A cysteine, the second of a pair typical of metal-binding motifs, lies at the start of a helix on this target, a heavy-metal-associated domain-containing protein from a Deltaproteobacteria bacterium. A 90-residue minibinder is modelled against that helix and the neighbouring loops. Every structure and binding outcome here is a computed estimate, and none has been measured.

Target: MSAVVNLTVEGMTCGGCASSVRRVLAEDEAVLEVLEVNVAERRASLRVDEARLDRARLAQRVEDAGFSVPE

Starting binder: GLERKAERVAREMSDDLRGYARYLLPRLRRLLERERSEEARARRRRQAYMIVRFVREEEGNEEGAEALKRLIDEDFEGFVRRMLEALERR

In silico complex, binder last:
Amino acid sequence: MSAVVNLTVEGMTCGGCASSVRRVLAEDEAVLEVLEVNVAERRASLRVDEARLDRARLAQRVEDAGFSVPE
Amino acid sequence: GLERKAERVAREMSDDLRGYARYLLPRLRRLLERERSEEARARRRRQAYMIVRFVREEEGNEEGAEALKRLIDEDFEGFVRRMLEALERR
């Protein structure tokens, strides 16, 4: 079953930043689709497979790209 | 060698990559100055590989991506310094 999850992503300042976040999130096994990465609103919106969802793992992927996900 | 190829990548990178690199690299340098453990260096190197992936996948420059990856692996601090210097030029 899928659901929409929103992550707050701090640090994004440009389109290239958003592209990097989109890329690392799209690779996660739970992420079915990256719906939007919005720099101005500091938000990444994802459609996820709830059975595979691991918010800590998603946050780690964002941190690997150089940004942060607050708790 | 690798330095010359890396500088060419920096000069030819897209606006999107340039923006990301200008955000990422100063932060990596600062973090490397704060934490010098092997684990911290490995983490910062993994983050720098995001630039390599961008060059390979978004810009289609496999040769440039390979050169950057080798420079990161062989002289990470040199990679950061050279890329930042190239990004500051006009």

The binder's helix 2 presents D16, Y20 and Y23 to the surface around target G16, C17 and F67. Its helix 3 reaches target E63 to A65 with Q47 and M50, and target R23 with R53, E57 and E58. Each trial makes replacements in the current lead, initially the starting binder.

Problem: Is predicted binding lost with Y23W?

Solution: Yes, it declines. The binder's tyrosine on helix 2 rests against target G11, C17, G66 and F67 and hydrogen-bonds to the G66 backbone. Tryptophan keeps G11 and F67 and reaches E10 and S68, but loses the rest. The pose shifts, and binder D16 and Y20 leave target G16 while making new backbone hydrogen bonds. The larger ring probably fits this spot poorly.

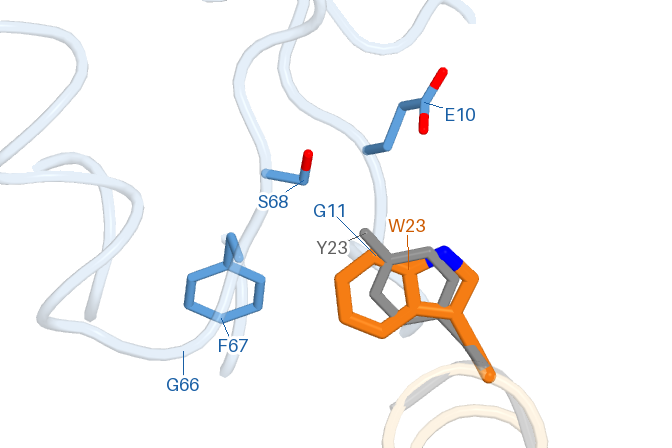
Y23W near target E10, G11, G66, F67 and S68, with the old binder laid onto the new pose (old side chain gray, new orange, target blue). Throughout, dashed lines are the polar contacts of just the one model drawn; only those that persist from model to model count as bonds in the text.

Problem: Is the E57D variant a weaker or stronger predicted partner for the target?

Solution: Apparently neither. The shorter acid on helix 3 keeps the salt bridge to target R23. It stops packing against that arginine but also escapes the like charge of target E27, so the effects may cancel. The lead keeps E57.

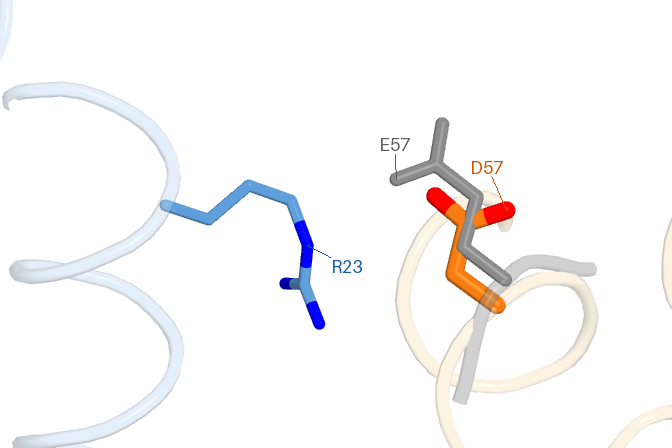
E57D beside target R23.

Problem: If Q47R, M50Y and E58Q were made, would you expect a stronger or weaker binder?

Solution: Much weaker, with no reliable predicted pose. In the lead's helix 3, Q47 hydrogen-bonds to the target's E63 backbone, M50 lies against target V24 and A65, and E58 pairs with target R23. Added bulk or the lost charge could be responsible.

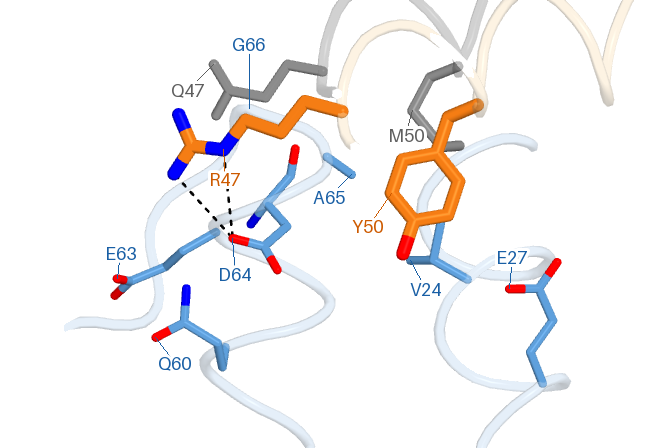
M50Y and Q47R with target V24, E27, Q60 and E63 to G66.

Problem: Do Y23W and Q47N together help or hurt predicted binding?

Solution: They hurt badly, and the binder's placement becomes uncertain. Y23W alone costs less, which suggests that Q47N adds to the damage. Asparagine may be too short to reach the target's E63 backbone.

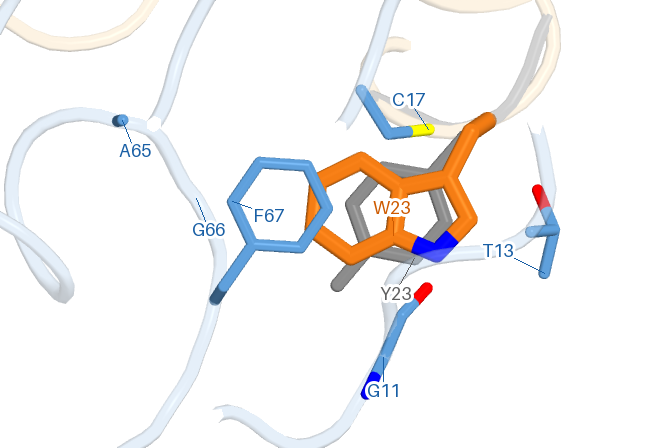
Y23W laid onto the earlier pose, with target G11, T13, C17 and A65 to F67.

Problem: Is L24A with E57D and E58Q a predicted upgrade over the current lead?

Solution: No, it is a steep downgrade, without a dependable pose. Binder L24 on helix 2 only grazes target A65 and G66, though it may support the binder's fold. E58Q removes a charge that pairs with target R23. Since E57D is tolerated alone, suspicion falls on the other replacements or the combination.

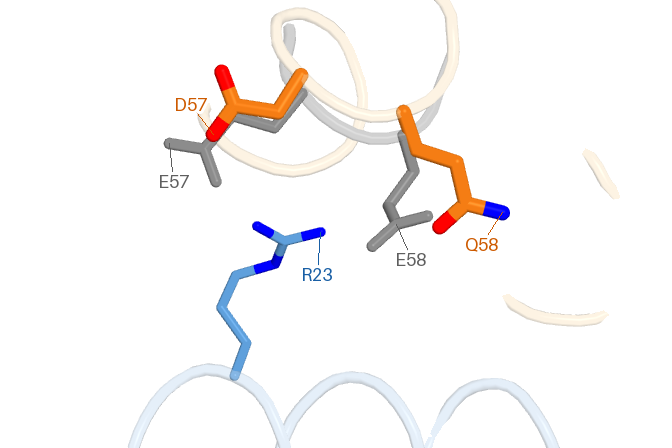
E58Q and E57D laid onto the earlier pose, beside target R23.

Problem: Can you tell whether G19W damages the modelled interface?

Solution: Yes, binding likely suffers greatly, and no clear pose remains. The binder's glycine on helix 2 just brushes target C14. Having no side chain probably lets the helix approach closely, leaving little room for tryptophan.

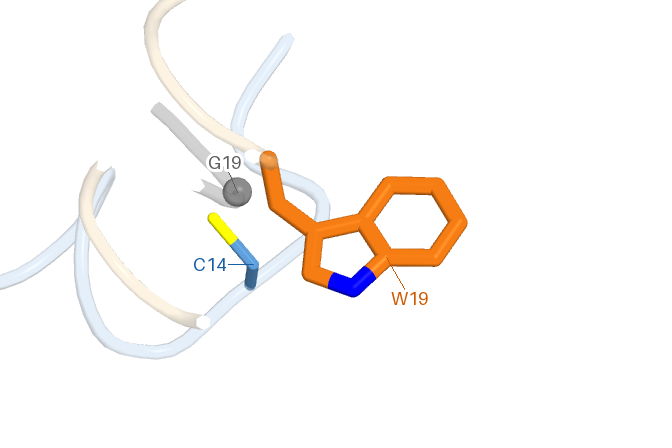
G19W beside target C14.

Problem: Is predicted binding lost with G19Y, R53P and E57Q?

Solution: Yes, it falls sharply, and the binder finds no settled position. Tyrosine puts another large ring by target C14. Proline removes binder R53's salt bridge to target E27 and may distort helix 3, while glutamine cannot keep E57's salt bridge to target R23. Any of these could contribute.

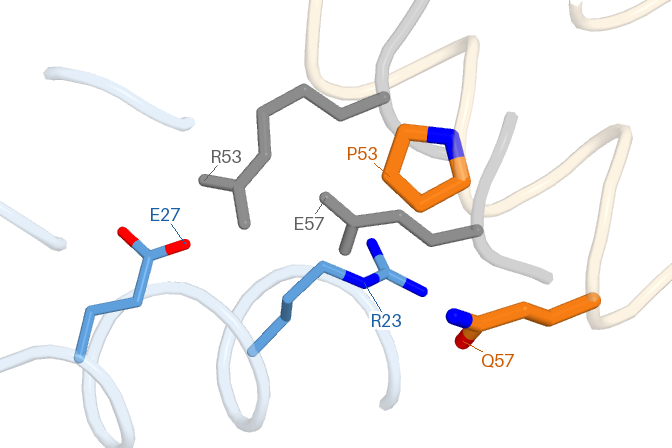
R53P and E57Q with target R23 and E27.

Problem: Is the variant with L24A and R46P a weaker or stronger predicted partner?

Solution: Far weaker, it appears, with no trustworthy pose. Binder L24 has only slight contact with target A65 and G66, and R46 has no lasting target contact. The fold may be what suffers, since alanine removes hydrophobic bulk and proline interrupts the backbone hydrogen bonding of helix 3.

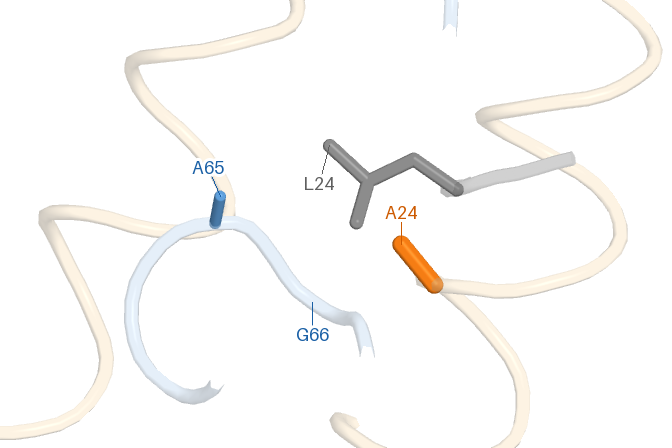
L24A near target A65 and G66.

Problem: If Y23F and L24F were made, would you expect a stronger or weaker binder?

Solution: Much weaker, and the modelled arrangement is unreliable. Phenylalanine keeps a ring at binder position 23 but lacks the hydroxyl that likely bonds to the target's G66 backbone. The ring at binder position 24 may crowd target A65 and G66. These effects cannot be separated.

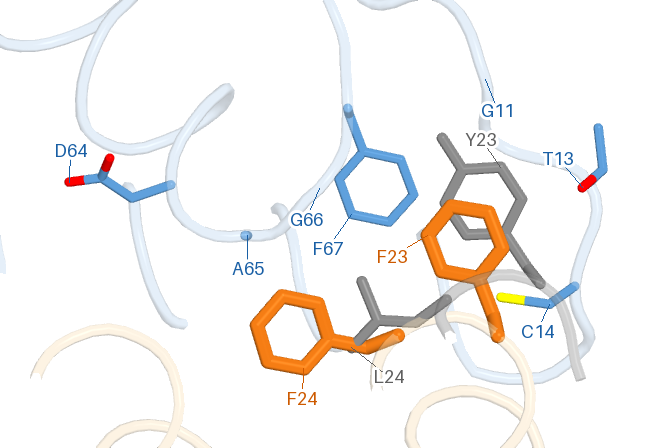
Y23F and L24F with target G11, T13, C14 and D64 to F67.

Problem: Do Y20M, Y23F and L24P help or hurt predicted binding?

Solution: They hurt severely, leaving no convincing pose. Binder Y20 normally nestles against target G16, C17, S20 and F67 and hydrogen-bonds to the A65 backbone. This variant loses both tyrosine hydroxyls and puts proline in helix 2, plausibly weakening both the contacts and their support.

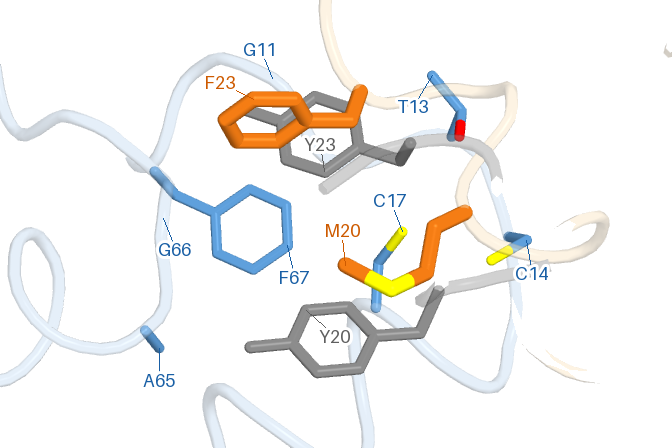
Y20M and Y23F laid onto the earlier pose, with target G11, T13, C14, C17 and A65 to F67.

Problem: Is Y20M with Q47R and F54Y a predicted upgrade?

Solution: No, it is a major downgrade, and the docking is uncertain. Binder Y20 and Q47 both bond to the target's backbone, which methionine and the longer arginine may fail to reproduce. F54Y adds a hydroxyl where helix 3 meets target S19. No single replacement can be blamed.

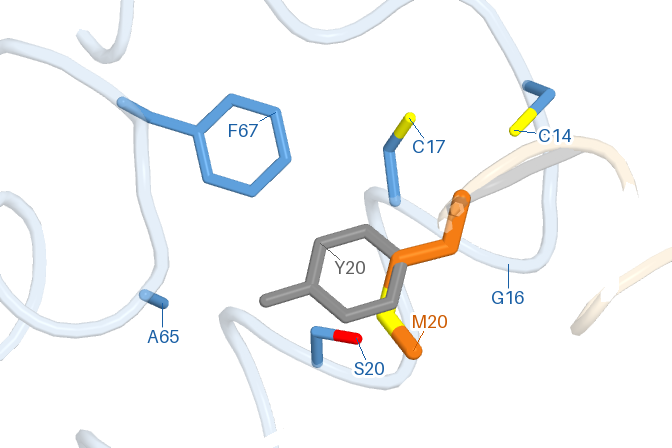
Y20M laid onto the earlier pose, with target C14, G16, C17, S20, A65 and F67.

Problem: Can you tell whether P26A and V55R damage the modelled interface?

Solution: They likely benefit binding, and this variant becomes the current lead. Neither position holds a steady target contact before or after, but binder R27 gains a hydrogen bond to the target's G66 backbone. Removing proline may steady helix 2, although V55R on helix 3 could also contribute.

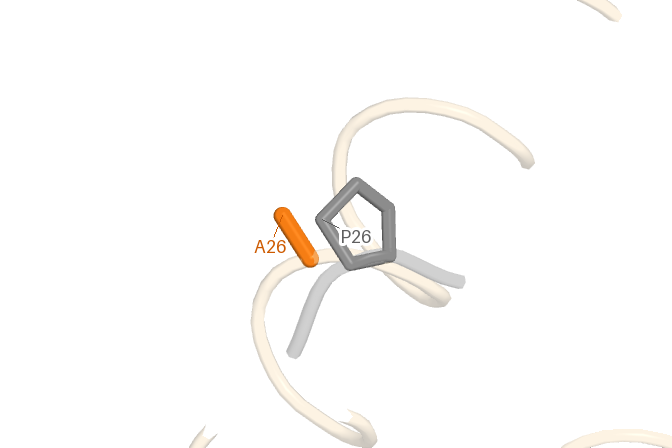
P26A, with no target residue close enough to draw.

Problem: Is predicted binding lost with R44M, R53E and E58N?

Solution: No, it is gained, and these helix 3 replacements all carry forward. R53E gives up a salt bridge to target E27 but removes a positive charge beside target R23, which it now only skims. E58N trades its salt bridge to that arginine for a hydrogen bond, and binder position 44 stays out of contact. Binder F54 gains contact with target S20, while binder E57 loses its salt bridge and binder R27 its new hydrogen bond. Reduced repulsion may help, but no replacement is tested alone.

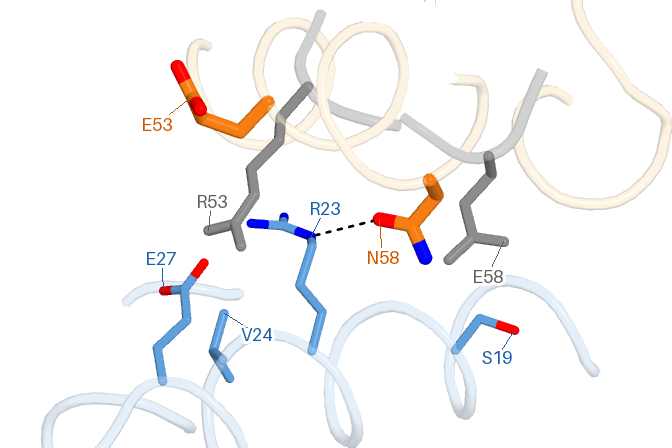
E58N and R53E with target S19, R23, V24 and E27.

Problem: Is the variant with Y23T and E53Y a weaker or stronger predicted partner?

Solution: Far weaker, it appears, and it lacks a credible pose. Threonine is probably too short to replace the binder tyrosine's packing against target G11, C17 and F67 or its bond to G66. E53Y also swaps an acid for a bulky ring near target R23, so the cause may be shared.

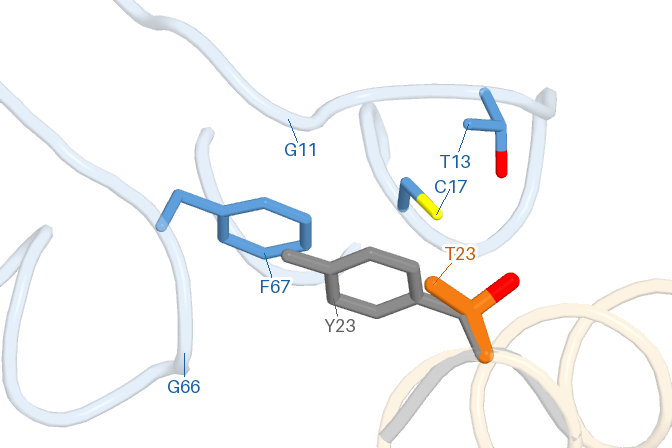
Y23T laid onto the earlier pose, with target G11, T13, C17, G66 and F67.

Problem: If E57R were made, would you expect a stronger or weaker binder?

Solution: Neither; it is predicted to be comparable. The new arginine still lies against target R23 and forms a salt bridge with target E27, perhaps offsetting the repulsion between the arginines. The lead keeps E57.

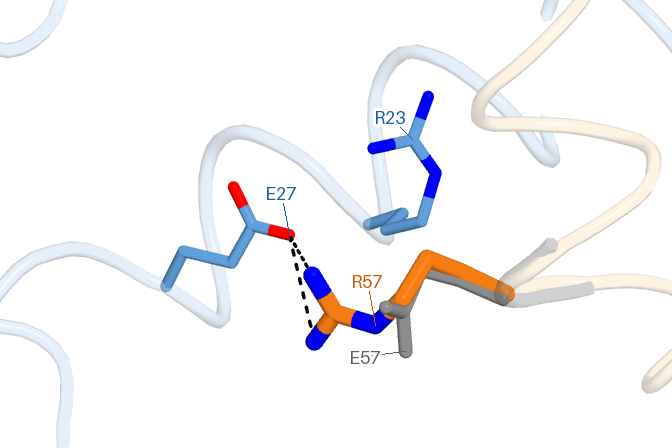
E57R with target R23 and E27.

Problem: Does E59D help or hurt predicted binding?

Solution: It helps, and is kept. Neither acid at this helix 3 position touches the target steadily. Binder N58 now packs against target R23, while binder Y20 loses contact with target C17. These small shifts do not clearly explain the gain.

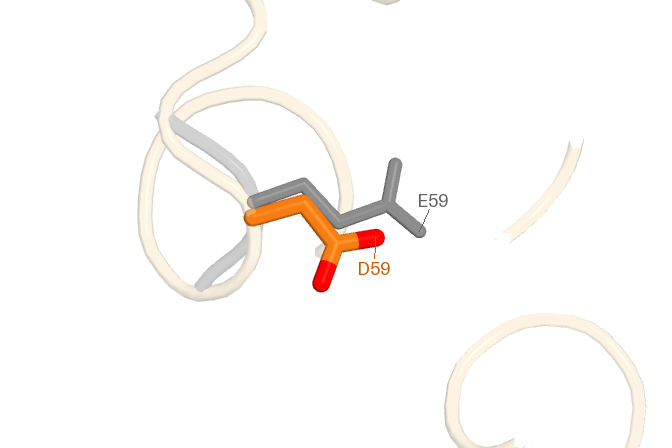
E59D, with no target residue close enough to draw.

The best design overall carries P26A, R44M, R53E, V55R, E58N and E59D. It has a confidently modelled interface and is predicted to bind far better than the starting binder.

Final binder: GLERKAERVAREMSDDLRGYARYLLARLRRLLERERSEEARARMRRQAYMIVEFRRENDGNEEGAEALKRLIDEDFEGFVRRMLEALERR

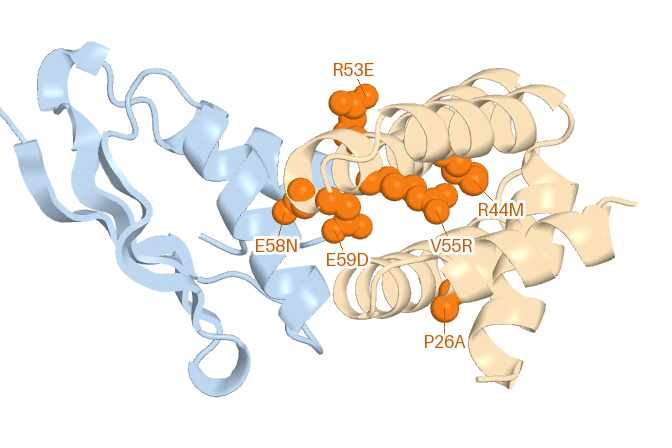
The final complex, with the target pale blue, the binder pale orange and side chains that differ from the start as orange spheres.

The predictions favor tyrosines at binder positions 20 and 23, whose rings pack around target F67 and whose hydroxyls can reach the A65 and G66 backbone. They favor keeping G19 small beside target C14, with D16 against target G16. On helix 3, the final design uses Q47 to hydrogen-bond to the target's E63 and D64 backbone, hydrophobic M50 against target A65, and aromatic F54 over target G16, S19 and S20. Support for Y20, Q47, M50 and F54 comes from their contacts and from grouped replacements only.

Near target R23, salt bridges appear dispensable. The best design has E53 nearby and neutral N58 bonding to the target's S19 backbone, and binder position 57 tolerates either charge. The predictions argue against large rings at binder position 19 and tryptophan at 23 and, less directly, against replacing L24 or adding prolines to the contacting helices.